# Side-chain replacements in a minibinder against a GspE N-terminal domain

The starting design is a 66-residue helical minibinder that sits mainly with its second helix against the target, a bacterial type II secretion system protein GspE N-terminal domain-containing protein.

Target sequence: MTTIRSHVLFGQFLLSKGFVNREDIFKARILQKETNLKIGQLAKRRGWLTDLEIEKTLIVQEETYEKFGVIAVREKFLLQSQVNELLEEHDDEYIFFGEALVKAGIIKHKELIEQLKDYNKQRVFDAQTEREESEQSRLS

Starting design: GLSRRERRRFMRRFRRLVREAHERHGKPMPPNNGPFDEWFRAAIYEATPAEAERILVELAEDLVSQ

Folding the sequences together gives this model.
């Protein structure tokens, strides 16, 4: 029986318990990628940025590691108000991995809630145990 | 159920409560869109505004009592 560590991902947790297989994980990740559009893609969908402006912004981002919206405003491709609106849309449309599993019909919503509760509880327990073991070692 | 705007507001309130609890205990800020965020969103997915408010209030009380 595999011990769950605090750094184990939720998909790995579900796999270890037999709730999903690797194909299920793959399907959910693809659904997330297709649904969770990046800020530039959302801006293009609204007609606020051209492909060229997106490409220029990404090139600057690769060199500076700044956020896309910060660069787009500095380069005058977008207004700050437009960036704020895109960020809200991104958050509104965002799906989590577990939600993608439910949407794909792989697990039910009730099962998701229960497994997330167990997962979060185990992560807290494992983190506490690791801390206590470290503290015990120092007190010898 | 909750509208998009209502859900967004509950998620912001939840994230603020979690942040304040971590600051109170001197712990690093949790990552955005982590498993606690996902659990809360799942818990309020089918909730009415009143049910979501109750869930959030109970969580706030639990965090204060720690």
């Amino acid at each position: 029986m595999t011990t769950i560590r605090s750094h184990v991902l939720f998909g790995q947790f579900l796999l270890s318990k037999g709730f999903v297989n690797r194909e299920d994980i793959f399907k959910a990740r693809i659904l997330q990628k297709e649904t969770n559009l990046k800020i530039g893609q959302l801006a293009k969908r609204r007609g606020w940025l051209t492909d060229l402006e997106i490409e220029k912004t990404l090139i600057v981002q690769e060199e500076t590691y700044e956020k896309f919206g910060v660069i787009a405003v500095r380069e005058k491709f977008l207004l700050q108000s437009q960036v704020n609106e895109l960020l809200e849309e991104h958050d509104d449309e965002y799906i989590f991995f577990g939600e993608a599993l439910v949407k794909a019909g792989i697990i039910k919503h009730k099962e998701l809630i229960e497994q997330l509760k167990d997962y979060n509880k185990q992560r807290v327990f494992d983190a506490q145990t690791e801390r206590e073991e470290s503290e015990q070692s120092r007190l010898s | 159920g909750l509208s998009r705007r209502e859900r967004r507001r509950f998620m912001r309130r939840f994230r603020r409560l979690v942040r304040e609890a971590h600051e109170r205990h001197g712990k690093p800020m949790p990552p955005n869109n982590g498993p606690f965020d996902e659990w809360f969103r799942a818990a309020i997915y089918e909730a009415t505004p009143a049910e979501a408010e109750r869930i959030l209030v109970e969580l706030a009380e639990d965090l204060v009592s720690q």

Binder Pro35, Phe36 and Trp39 lie along the target helix that runs through Leu116, Lys117, Tyr119 and Asn120. Binder Glu38 and Arg41 meet the stretch from target Tyr94 to Glu99, Ala42 and Tyr45 reach target His109, and Arg8 forms a salt bridge with target Asp92. All structures and binding outcomes here are computational estimates, and none has been measured. Each replacement is made in the working design, the best so far, and judged against it.

## 1. H22F

H22F is predicted to be harmless, scoring level with the starting design. His22, in the binder's first helix, has no steady target contact, whereas phenylalanine reaches target Val124. Binder Gly26 and Lys27 also gain contacts, while Asp37 leaves target Phe96. These changes bring no net benefit, and histidine stays.

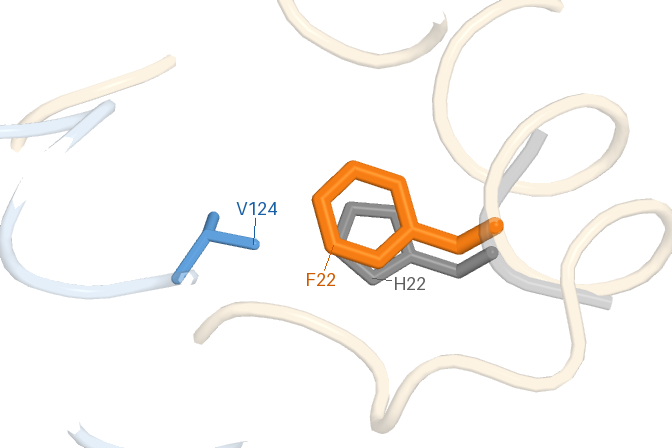
H22F beside target Val124, with the old binder laid onto the new pose, the old side chain gray, the new one orange and target residues blue. Here and below, any dashes link polar atoms that lie close in one sampled model; some don't hold up in repeat predictions, and the text doesn't count them.

## 2. F36I

F36I leaves predicted binding essentially unchanged. Isoleucine rests against target Asn120 just as phenylalanine does, suggesting that this second-helix site does not need an aromatic ring. Phe36 is retained.

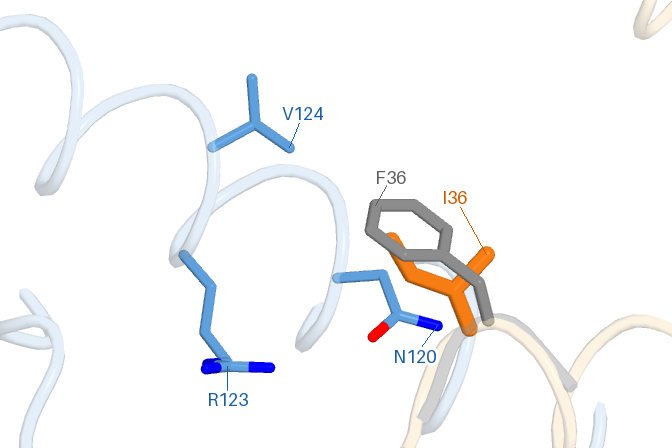
F36I with target Asn120, Arg123 and Val124.

## 3. P35F

P35F scores above the working design. Pro35, at the start of the second helix, touches target Tyr119 and makes a backbone hydrogen bond to Asn120. Phenylalanine loses that bond but spreads across Leu116, Tyr119 and Asn120, while binder Trp39 takes over from Phe36 against Asn120. Broader coverage of the target helix may explain the gain, and Phe35 is carried forward.

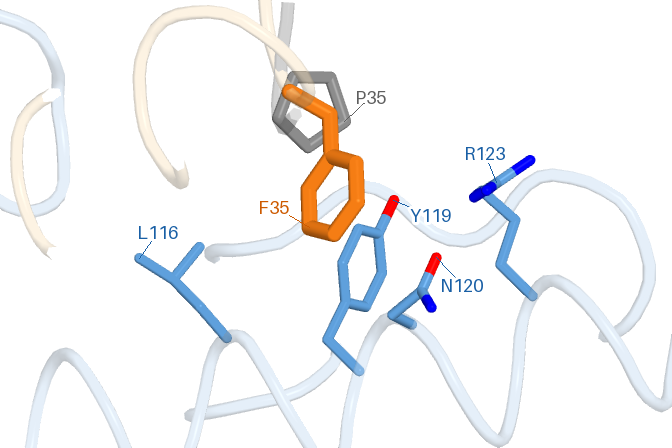
P35F with target Leu116, Tyr119, Asn120 and Arg123.

## 4. E38L

E38L is predicted to be very harmful, and no reliable bound arrangement emerges. Binder Glu38 lies against target Phe96 and Leu116 and hydrogen-bonds to the backbone of Gly98 and Glu99. Leucine could supply nonpolar contact but cannot accept hydrogen bonds with its side chain, which is probably why it fails to substitute.

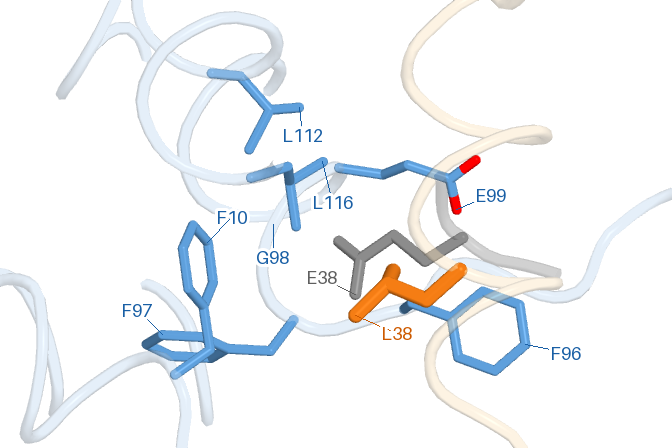
E38L with target Phe96, Gly98, Glu99 and Leu116.

## 5. R41K

With R41K, the design scores below the working design. Like arginine, lysine hydrogen-bonds to the backbone of target Tyr94, touches Phe96 and pairs with Glu99, so the contacts do not explain the decline. Arginine's flat guanidinium group may fit this site better than a compact amine. Arg41 stays.

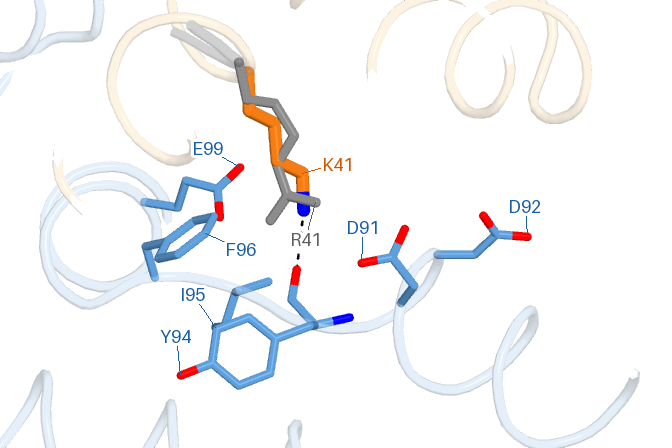
R41K with target Tyr94, Phe96 and Glu99.

## 6. W39Y

W39Y is predicted to be helpful. Tyrosine keeps tryptophan's contacts with target Leu116 and Lys117 but releases Asn120. Leu63, in the binder's third helix, now meets Asn120 and makes a backbone hydrogen bond to target Arg123. The smaller ring may let that helix settle closer, and Tyr39 joins the working design.

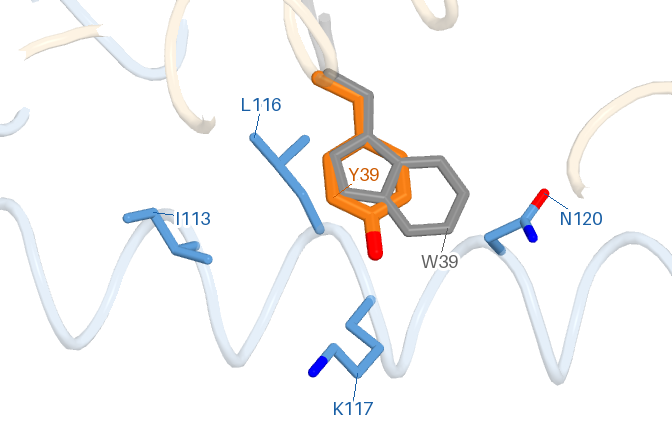
W39Y with target Leu116, Lys117 and Asn120.

## 7. Y39Q

Y39Q scores far below the working design, and its placement on the target is uncertain. Removing the ring that covers target Leu116 and Lys117 may weaken an important patch, but without a dependable model the cause remains open. Tyrosine is kept.

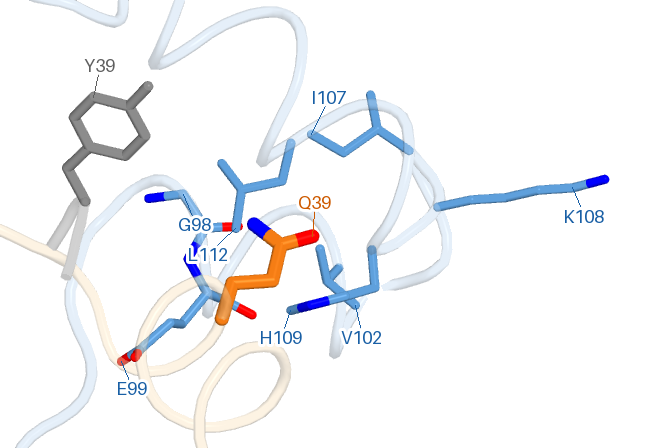
Y39Q, with the variant laid onto the earlier design's pose, shown with target Glu99, His109 and Leu112.

## 8. E38K

The charge reversal E38K is predicted to be severely harmful, leaving no trustworthy model of the complex. Lysine donates hydrogen bonds, whereas the backbone amides of target Gly98 and Glu99 call for an acceptor. Together with the leucine result, this points to the carboxylate of binder Glu38 as an anchor.

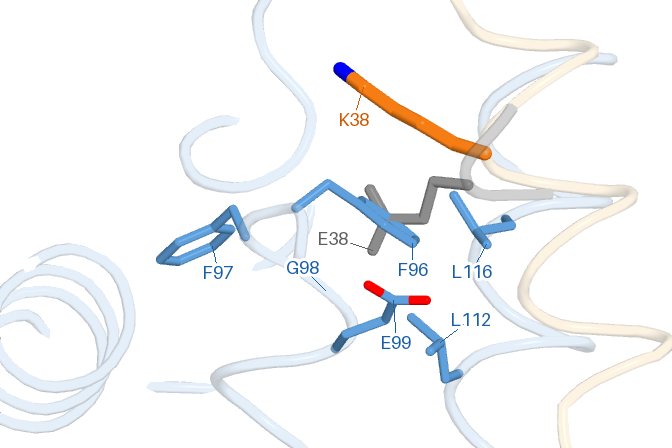
E38K with target Phe96, Gly98, Glu99 and Leu116.

## 9. F35S

F35S scores far above the working design. Phenylalanine lies across target Leu116, Tyr119, Asn120 and Arg123. Serine keeps the Tyr119 contact, restores the backbone hydrogen bond to Asn120 and adds side-chain hydrogen bonds to Asn120 and Arg123. Binder Pro28 also settles against target Ala127, Gln128 and Arg131, although some contacts disappear, including a salt bridge from binder Arg15 to target Asp91.

Phenylalanine improves on proline, but a small hydroxyl-bearing residue seems to suit these polar neighbours better still. Ser35 is carried forward.

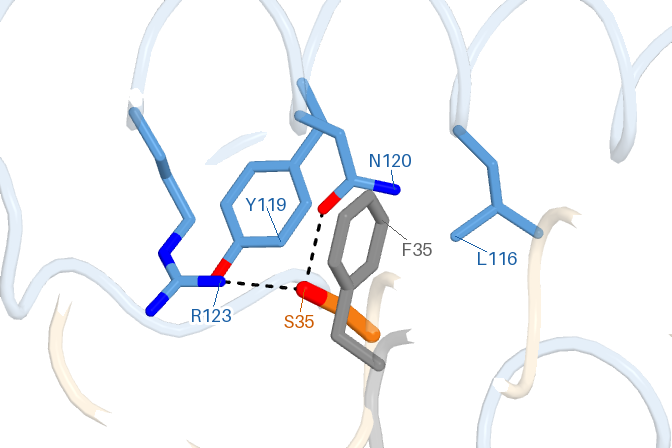
F35S with target Leu116, Tyr119, Asn120 and Arg123.

## 10. Y39E

Y39E is predicted to be harmless but no improvement, so Tyr39 stays. Glutamate preserves the contacts with target Leu116 and Lys117 and adds a hydrogen bond to Asn120, while binder Pro30 loses target Val124. A ring therefore seems dispensable here. The contrast with glutamine could reflect a favorable charge near Lys117, or support from Ser35, which the glutamine design lacks.

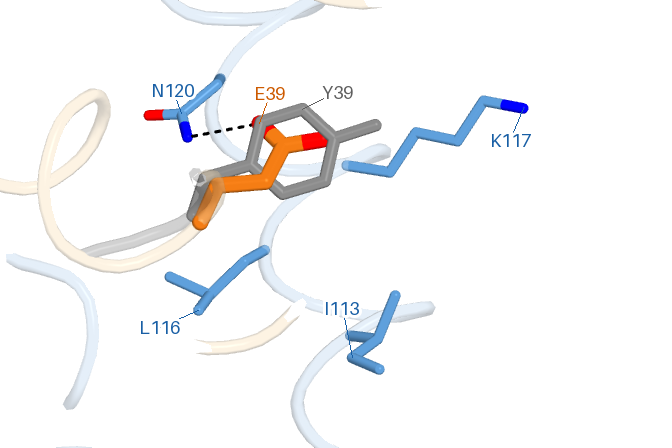
Y39E with target Leu116, Lys117 and Asn120.

## 11. L63I

L63I scores about level with the working design. Binder Leu63 rests against target Asn120, whereas isoleucine only grazes Lys121 and Val124. This third-helix contact appears to contribute little by itself, and leucine is retained.

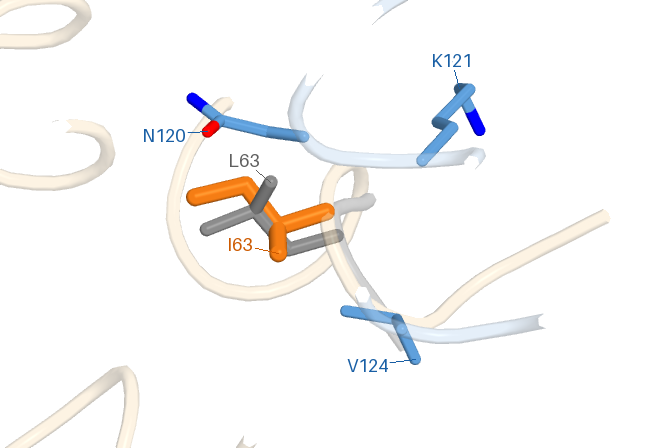
L63I with target Asn120, Lys121 and Val124.

## 12. A42D

For A42D the prediction is strongly harmful, with no convincing docked structure. Binder Ala42 sits against target Leu112 and makes a backbone hydrogen bond to His109. Aspartate probably crowds this spot and forces a charge against a nonpolar surface. Alanine stays.

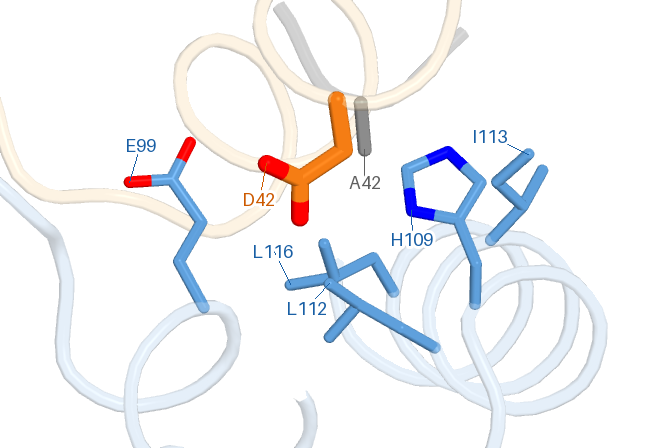
A42D, with the variant laid onto the earlier design's pose, shown with target His109, Leu112 and Leu116.

## 13. D37W

D37W falls far below the working design in score. Aspartate and tryptophan both merely brush target Phe96, so the direct contact does not explain the loss. The binder's preceding loop shifts: Pro28, Pro30 and Asn33 lose their respective contacts with target Ala127, Val124 and Tyr119. New contacts from binder Asn32 and Tyr39 do not compensate. Asp37 may help shape the turn into the second helix, and it is kept.

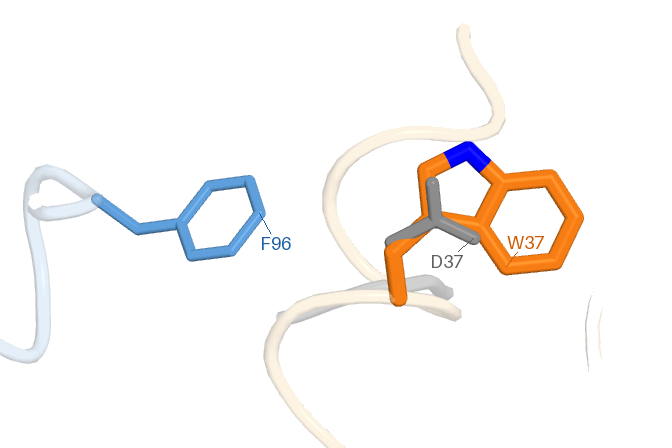
D37W with target Phe96.

## 14. Y45H

Y45H is predicted to be neutral. In the loop after the binder's second helix, histidine touches target His109 as tyrosine does, so a smaller ring seems adequate. The working design is unchanged.

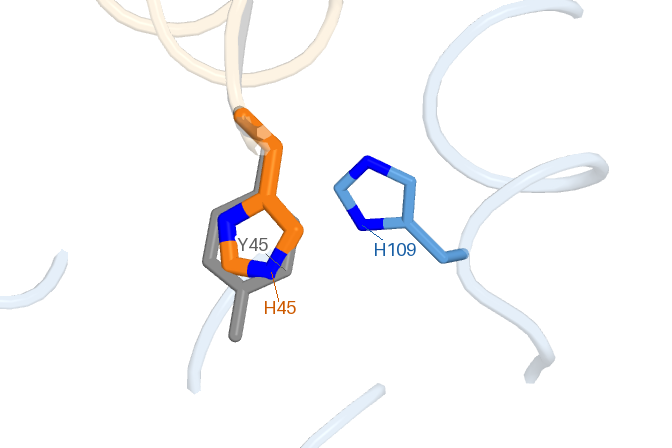
Y45H with target His109.

## 15. Y45D

Y45D scores neither clearly above nor below the working design. Aspartate also maintains contact with target His109, suggesting that this position tolerates both a negative charge and loss of the ring. Tyr45 remains.

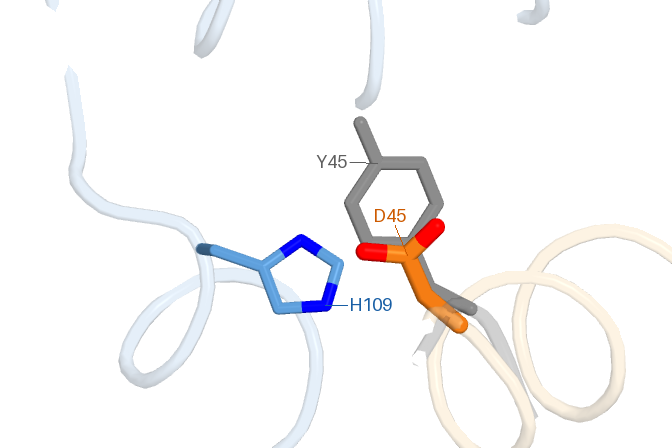
Y45D with target His109.

## 16. D62E

D62E makes no appreciable difference to predicted binding. Asp62, in the binder's third helix, forms a salt bridge and a backbone hydrogen bond with target Lys121. The longer glutamate pairs with Lys117 instead, and binder Tyr39 gains contact with target Ile113. Trading one lysine partner for another appears to be an even exchange, and Asp62 stays.

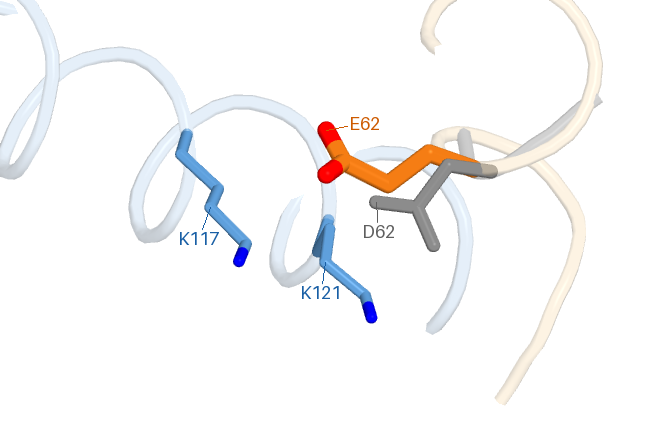
D62E with target Lys117 and Lys121.

## What the target wants from a binder

The best design carries P35S/W39Y, scores far above the start and has a confidently predicted interface.

Final design: GLSRRERRRFMRRFRRLVREAHERHGKPMPPNNGSFDEYFRAAIYEATPAEAERILVELAEDLVSQ

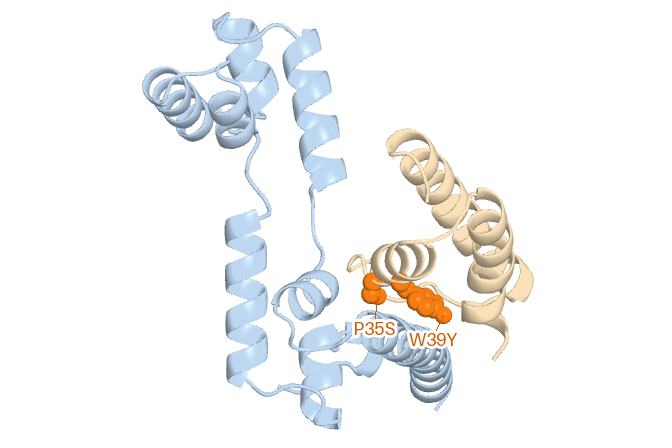
The whole final complex, with the target pale blue, the binder pale orange and the side chains that differ from the start as orange spheres.

The predictions favor an interface centred on the binder's second helix. They call for glutamate at position 38, bonded to the backbone of target Gly98 and Glu99, and arginine at 41, engaging Tyr94, Phe96 and Glu99. Position 35 does best with serine, which hydrogen-bonds to target Asn120 and Arg123. Tyrosine at 39 covers target Leu116 and Lys117, with glutamate comparable when Ser35 is present, and a small alanine at 42 fits against Leu112. Binder positions 22, 36, 45, 62 and 63 tolerate the replacements tried without gaining from them.

The predictions argue strongly against leucine or lysine at 38, aspartate at 42, tryptophan at 37 and, at least alongside Phe35, glutamine at 39. Lysine at 41 is also disfavored, though less severely.